# Nanobody variants against a Deinococcus DUF1905 protein

The starting design is a 126-residue nanobody (VHH) that lays its CDR3 loop along the N-terminal strand of its target, a DUF1905 domain-containing protein from Deinococcus.

Target sequence: MKVRFTDGRVRVRIDDLELAALHAGTALRVQVPWEGGGWSLTLDPVLGHTVGEHGRLRVGVRDVLDTLSDPDREGVVLPGPPSVNVEKDYGPQHT

Starting design: QVQLVESGGGLVQAGGSLRLSCAASGRTFGIAAMGWYRQAPGKQRELVAAINVLGIIKYGDFVKGRFTISRGNAKNTVYLQMNSLSVEDTAVYYCAASLEYDVSGGSLGVEDMDYWGQGTQVTVSS

Folding the sequences together gives this model.
């Protein structure tokens, strides 16, 4: 799972194995600790909305899993704040 | 909006050691990886060593255990300890940073870097 932050926006890229894990009900998480607590991002396949507090962002993708599985779709935009783009990653980094 | 400043380059005899430092400043919040890349005249820029904020490290194949990348404590700073230097290590060494968090340890190639330093010359004499 790849994550990029910009002002007011978050981009998340997932590969086919990660999308399959979401369909199986497994959340995807990245956690980065630093002085004062750090941050985390979770794609949650059973949550229908996004929640966040204290550097923790839980992105609910329940209602967009079918859209992400559509081979003609590159991804979805979940409205914010923050705006979250969940995109498919076709790169070889996750074979 | 991210500035990278390298230091520690110079002239060294073959078999010698150097320690390179790179400090990031500006809008450093999104920095997910930092690393060292080198370019000799007429050659393509290549990975030397990179580390991401998840602690995943990658070295170029030519390093063969001679170099060690490390992170500074609570700062966006990376170090490259270079030992057993040879004339083939003569190049400009660039610090680079990526904004992309990749839990697989990928995305550490030249093409994945978002910001580059000006480079520091390393010259190894025989």
């Amino acid at each position: 799972m790849k994550v990029r932050f910009t002002d007011g926006r978050v981009r998340v890229r997932i590969d086919d194995l990660e999308l399959a894990a979401l369909h199986a009900g497994t959340a995807l998480r990245v956690q980065v600790p630093w002085e004062g607590g750090g941050w985390s991002l979770t794609l949650d396949p059973v949550l229908g909305h996004t929640v966040g507090e204290h550097g923790r962002l839980r992105v609910g993708v329940r209602d967009v899993l079918d859209t992400l599985s559509d081979p003609d779709r590159e991804g979805v935009v979940l409205p914010g704040p923050p705006s979250v783009n969940v995109e498919k990653d076709y790169g070889p980094q996750h074979t | 909006q991210v500035q990278l400043v390298e230091s520690g380059g110079g002239l060294v005899q073959a078999g010698g050691s150097l320690r390179l430092s790179c400090a990031a400043s500006g809008r450093t919040f999104g920095i997910a990886a930092m690393g060292w890349y080198r370019q000799a005249p007429g050659k393509q820029r290549e990975l030397v060593a990179a580390i991401n904020v998840l602690g995943i490290i990658k070295y170029g194949d030519f390093v063969k255990g001679r170099f060690t990348i490390s992170r500074g404590n609570a700062k966006n700073t990376v170090y490259l300890q270079m030992n057993s230097l040879s004339v083939e290590d003569t190049a400009v060494y660039y610090c680079a940073a990526s904004l992309e968090y990749d839990v697989s340890g990928g995305s550490l190639g030249v093409e994945d870097m978002d910001y580059w330093g000006q480079g520091t010359q390393v010259t190894v004499s025989s």

Numbering runs sequentially along each chain and follows no antibody scheme. Binder Y101 and V103 make backbone hydrogen bonds with target V3 and M1, respectively, while their side chains rest on a hydrophobic patch. Binder L99, E100, D102 and D114 meet a basic surface that includes target K2, R4 and R11. Outside CDR3, binder R27 forms a salt bridge with target D7, and binder F29 and V53 lie against target W34 and V32.

All structures and binding effects described here are computed, and none has been tested experimentally. Each mutant is made from, and compared with, the working design, meaning the best one so far.

## D114Q

Binding to the target after D114Q is predicted to be reduced. The aspartate, late in CDR3, forms a salt bridge with target R4, whereas the glutamine has no reliably modelled position. An amide can make hydrogen bonds but carries no charge, so losing the attraction to the arginine is the likely cost.

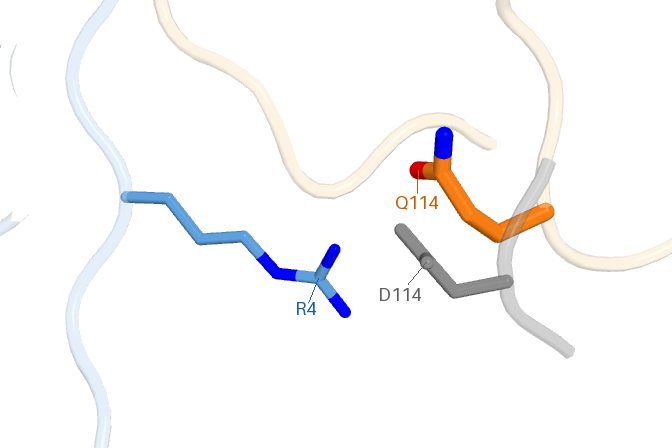
D114Q beside target R4, with the old side chain in gray, the new one in orange and the target's residue in blue. The close-ups each come from a single predicted structure, whose polar contacts are dashed; the text follows the consensus of the predictions, so the two can differ.

## S107W

For the binder in complex with the target, S107W is modelled as an affinity-reducing change. This CDR3 serine only grazes target K2, and the placement of the tryptophan is uncertain. A bulky indole may be hard to accommodate at the margin of the interface.

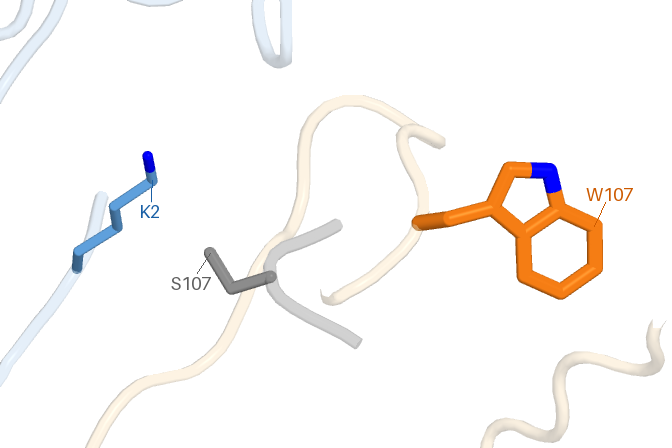
S107W near target K2, with the mutant laid onto the earlier design's pose.

## E100Y

Against the working design, the predicted binding outcome for E100Y is a loss. The glutamate lies against target K2 and forms a salt bridge with target R11. No dependable pose emerges for the tyrosine, which brings a neutral ring to a surface that probably prefers a negative charge.

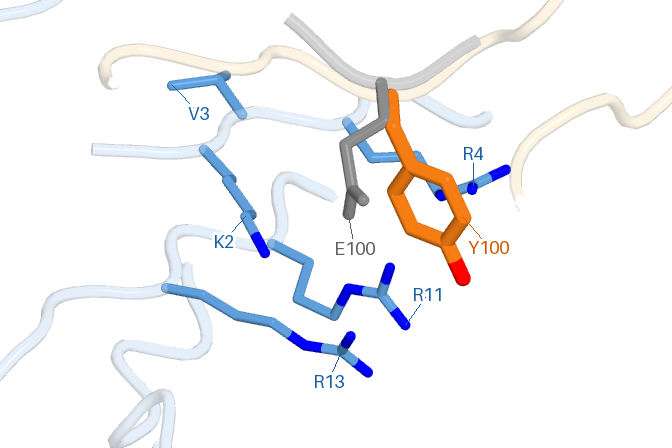
E100Y overlaid on the earlier design's pose, among target K2, V3, R4, R11 and R13.

## S104L

Predicted binding falls after S104L. The serine, in CDR3, has no persistent contact with the target, and the leucine cannot be placed with confidence. With no specific interaction to lose at this position, the contacts leave the result unexplained.

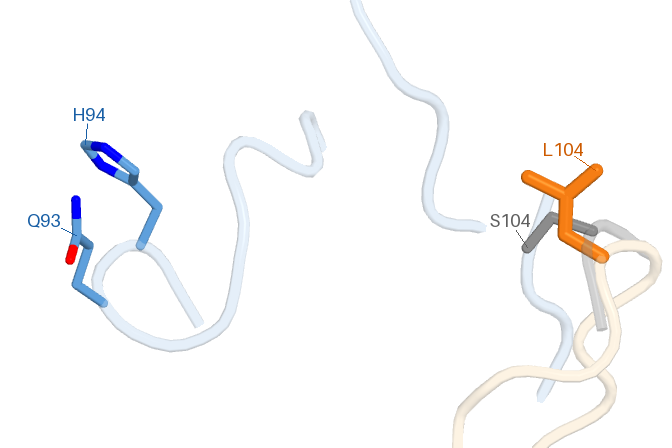
S104L with target Q93 and H94.

## S104H

In the modelled complex, S104H is an affinity-enhancing change. Where the serine has no regular partner, histidine makes a hydrogen bond to E18, in a helix of the target. Its longer, polar side chain plausibly reaches an acidic group that serine cannot. S104H joins the working design.

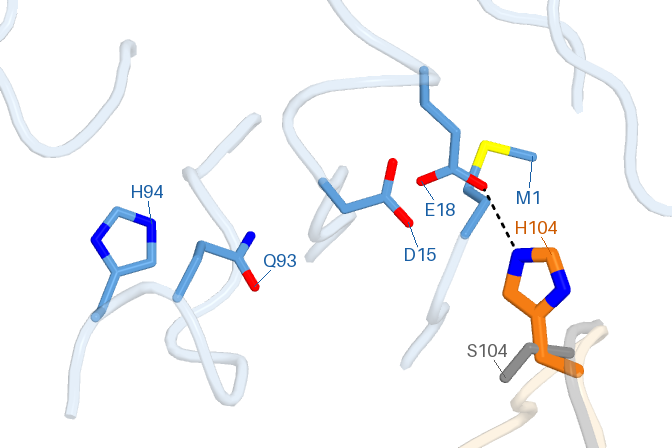
S104H with target M1, D15, E18, Q93 and H94.

## E100Y on the S104H background

The computed binding outcome for E100Y, now in the presence of H104, is a large loss. Here the glutamate rests on target K2 and forms salt bridges with target R4 and R13, while the tyrosine again lacks a trustworthy pose. The arginine partners differ between backgrounds, which suggests that the acid serves the basic cluster as a whole.

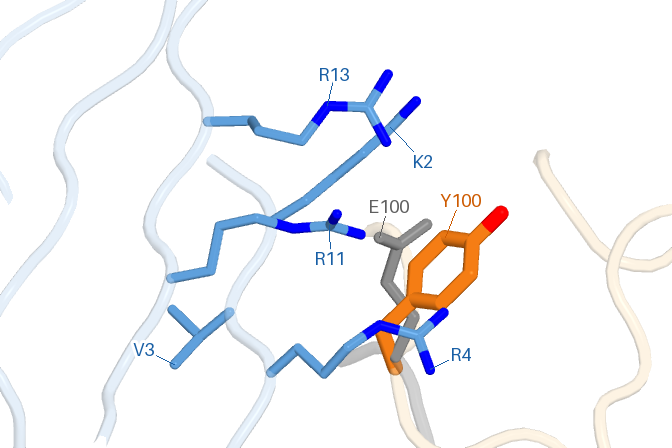
E100Y laid onto the earlier design's pose, with target K2, V3, R4, R11 and R13.

## S107W on the S104H background

Binding after S107W is again expected to be weaker. The serine still only brushes target K2, and the tryptophan's position remains unresolved. Histidine at binder position 104 does not appear to make this part of the loop receptive to a large ring.

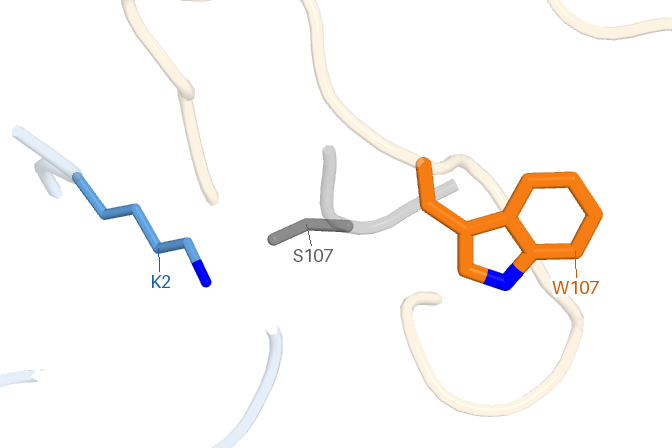
S107W beside target K2.

## V103T

V103T is predicted to be an affinity-enhancing replacement. Threonine preserves the valine's backbone hydrogen bond with target M1 and its packing against target V30, and adds another hydrogen bond to the M1 backbone. The two side chains have nearly the same branched shape, so exchanging a methyl for a hydroxyl seems to supply a polar contact without spoiling the fit. The working design becomes S104H+V103T.

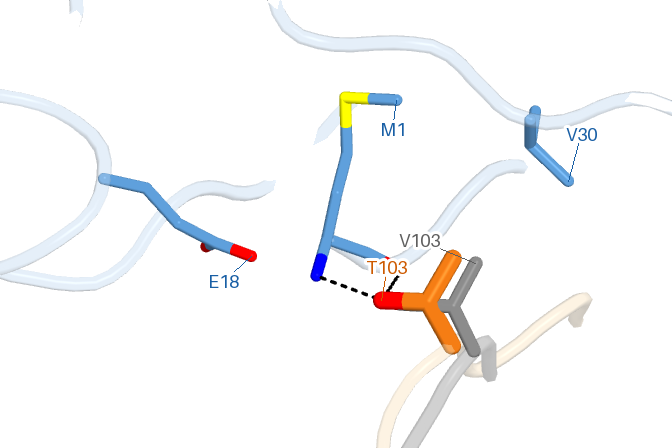
V103T with target M1, E18 and V30.

## E100Q

Compared with the working design, E100Q gives a loss in predicted binding. Glutamine stays against target K2, and it both contacts and hydrogen-bonds to target R4, but the glutamate's salt bridges with target R4 and R13 are gone. Because the side chains are almost the same size, this comparison points to charge as the useful property.

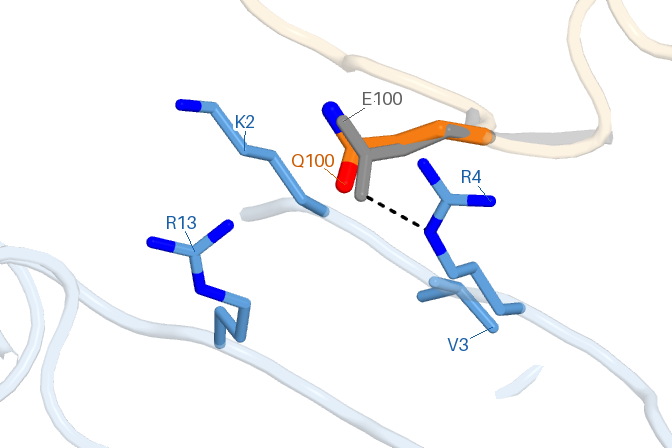
E100Q among target K2, V3, R4 and R13.

## D102E

Binding to the target after D102E is predicted to be greatly reduced. The CDR3 aspartate sits against target K2, whereas the glutamate has no well-defined placement. The charge is unchanged, so the extra methylene is the probable problem, perhaps because this residue lies between the two that pair with the target's backbone.

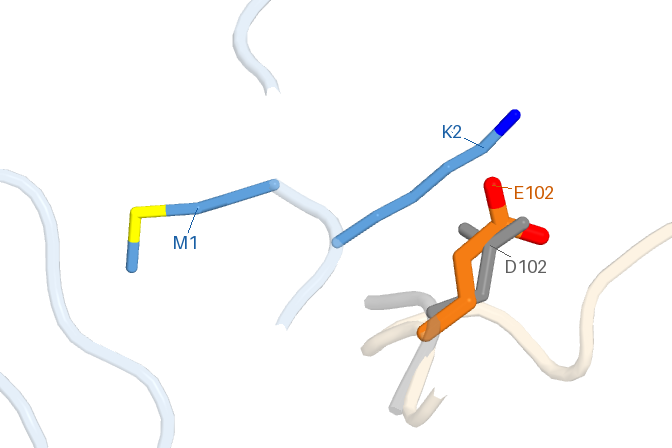
D102E beside target M1 and K2.

## Y101F

For the modelled complex, Y101F is a roughly affinity-neutral change. The tyrosine nestles against target V3, F5, V32 and W39. Phenylalanine keeps the backbone hydrogen bond with target V3 and leans on target V30 and V32. The hydroxyl appears to offer little net benefit in these nonpolar surroundings, and the working design is unchanged.

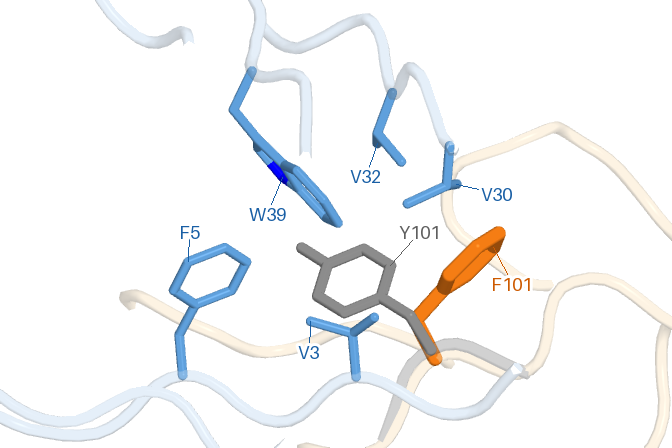
Y101F with target V3, F5, V30, V32 and W39.

## H104N

The predicted binding outcome for H104N is a wash. In the current working design, the histidine makes only glancing contact with target M1, D15 and E18, so its earlier hydrogen bond is not a constant feature. Asparagine skims the same residues along with target T95. Either polar side chain seems adequate near these acids, and H104 stays.

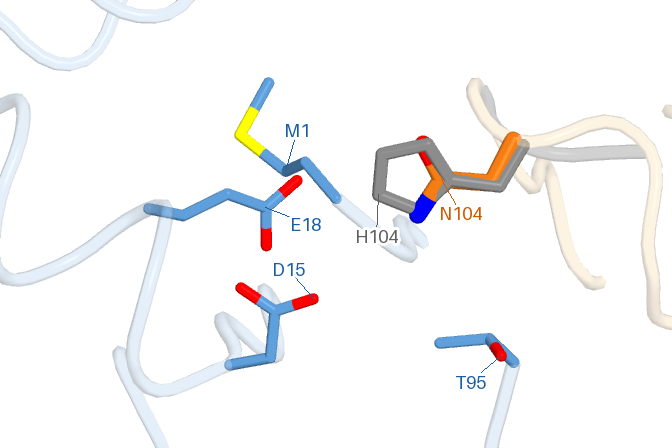
H104N with target M1, D15, E18 and T95.

## Y101L

Predicted binding is greatly improved after Y101L. Leucine retains the backbone hydrogen bond with target V3 and the contact with target W39, but gives up the tyrosine's packing against target V3, F5 and V32. The contacts alone do not explain the gain. One possibility is that a smaller aliphatic side chain lets the loop settle against the strand with less strain. The working design is now S104H+V103T+Y101L.

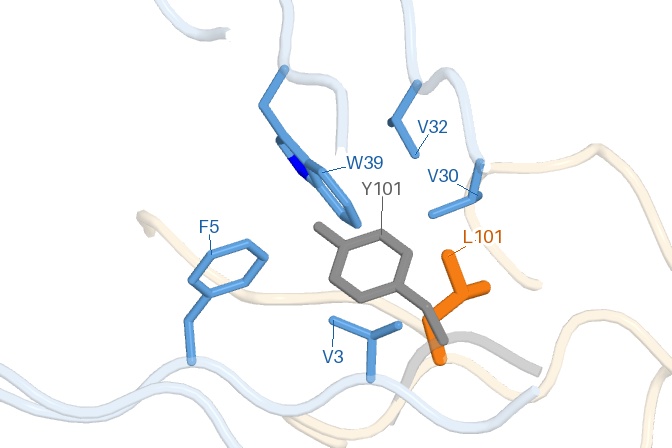
Y101L with target V3, F5, V30, V32 and W39.

## H104F

H104F is computed to be an affinity-reducing change. Histidine lightly touches target M1, D15 and E18, while phenylalanine brushes only M1 and E18. Elsewhere, binder E100 loses its salt bridge with target R13. A ring without hydrogen-bonding groups probably suits this acidic neighborhood less well, and it may also shift the loop.

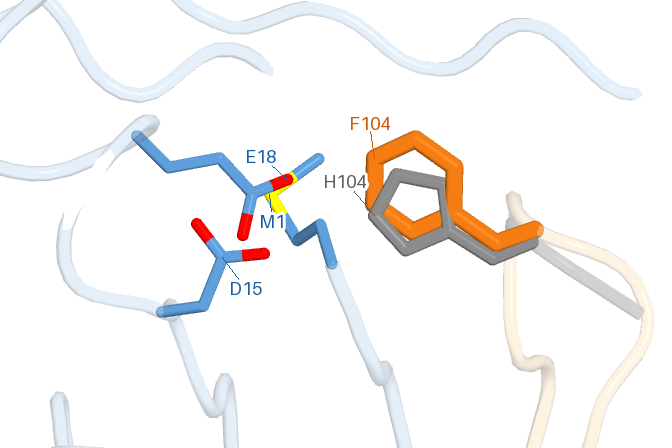
H104F near target M1, D15 and E18.

## E100Q on the S104H+V103T+Y101L background

With this working design as the reference, the expected binding outcome for E100Q is again a loss. Both side chains lie against target K2, but only glutamate forms salt bridges, here with target R11 and R13. The preference for a negative charge apparently survives the replacement at neighboring binder position 101.

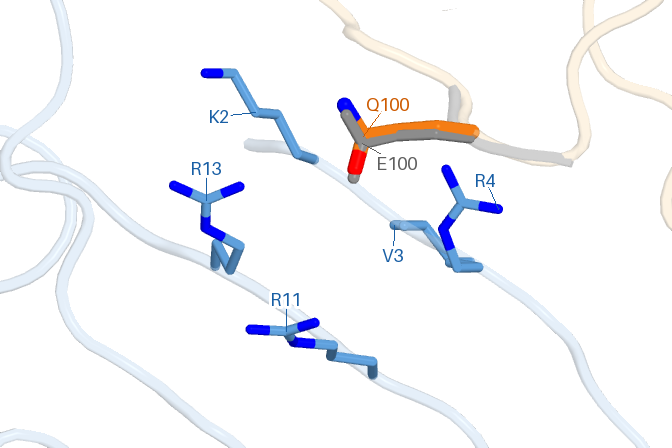
E100Q among target K2, V3, R4, R11 and R13.

## S107T

Binding after S107T is predicted to be about the same. Threonine turns the serine's faint touch on target K2 into a packing contact, and binder F29 gains a contact with target W39. These additions bring no evident advantage, although the position seems to accept an extra methyl more readily than an indole. The working design keeps S107.

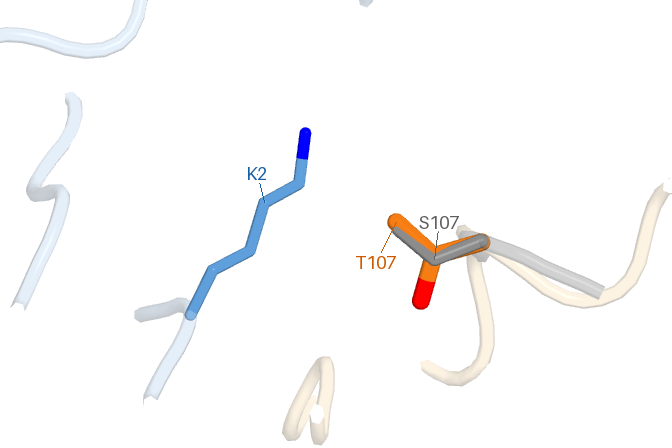
S107T beside target K2.

## L99I

For the binder in complex with the target, L99I is modelled as essentially affinity-neutral. Both isomers rest against target R4 from this CDR3 position, which probably accounts for their similar showing. The mutant also loses the salt bridge between binder D114 and target R4, and the contacts do not reveal why that carries no clear penalty here. L99 is retained.

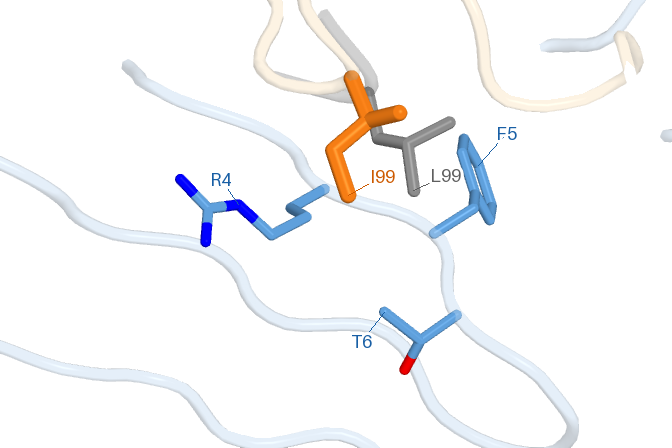
L99I with target R4, F5 and T6.

## L101W

Relative to the working design, the predicted binding outcome for L101W is a large loss. Tryptophan keeps the backbone hydrogen bond with target V3 and extends the packing from target W39 to V3, F5 and V32, much as tyrosine does. Meanwhile binder L54, in CDR2, loses its contact with target V30. The large ring may crowd the patch and displace neighboring parts of the binder, even as it touches more of the target.

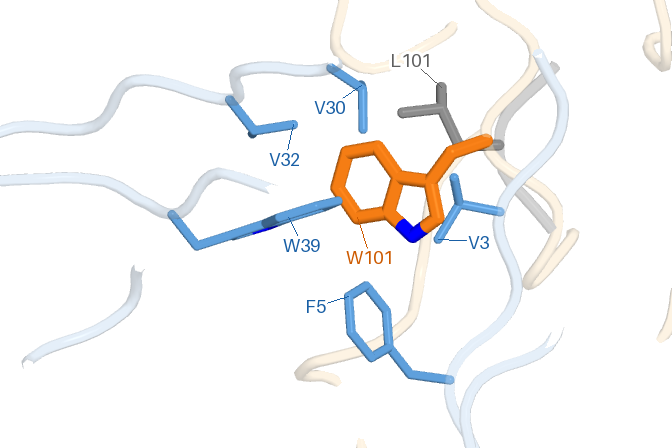
L101W with target V3, F5, V30, V32 and W39.

## D102S

Binding to the target after D102S is computed to be reduced. Serine lies against target K2 just as aspartate does, so no lost contact explains the difference. Removing a negative charge beside the lysine plausibly weakens their attraction. Together with D102E, this suggests that both charge and short length matter.

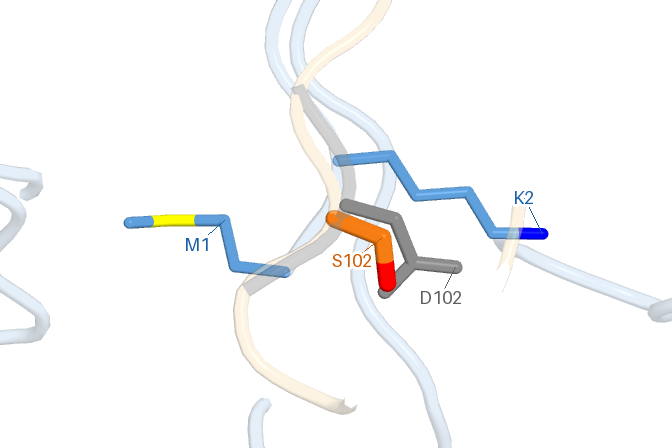
D102S beside target M1 and K2.

## The final design and what the target favors

The best design overall is Y101L+V103T+S104H. It is predicted to bind far better than the starting design, and its interface is modelled with confidence.

Final design: QVQLVESGGGLVQAGGSLRLSCAASGRTFGIAAMGWYRQAPGKQRELVAAINVLGIIKYGDFVKGRFTISRGNAKNTVYLQMNSLSVEDTAVYYCAASLELDTHGGSLGVEDMDYWGQGTQVTVSS

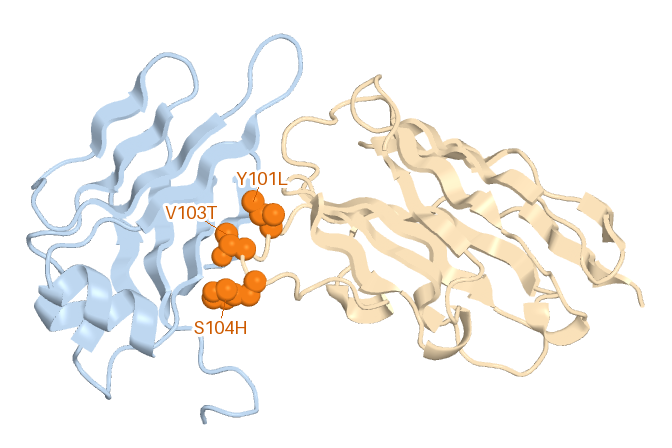
The whole final complex, with the target in pale blue, the binder in pale orange and the side chains that differ from the start as orange spheres.

The predictions favor a CDR3 that pairs its backbone with target V3 and M1 through binder positions 101 and 103. At 101, leucine against target W39 does much better than the aromatic residues tried, despite their broader contacts. At 103, threonine is preferred to valine, probably because it combines packing on target V30 with an added hydrogen bond to the target's backbone.

Toward the basic surface of target K2, R4, R11 and R13, the predictions favor acids on the binder: glutamate at 100 and aspartate at 102 and 114. Binder position 99 accepts leucine or isoleucine. Position 104 does best with polar histidine or asparagine near target D15 and E18, and position 107 with a small serine or threonine. Binder R27, F29, V53, L54 and framework K75 complete the modelled interface, but no mutant tests their preferences.

The changes to avoid, by these predictions, are neutralizing any of those three binder acids, lengthening the one at 102, and placing an aromatic ring at 101, a nonpolar side chain at 104 or tryptophan at 107.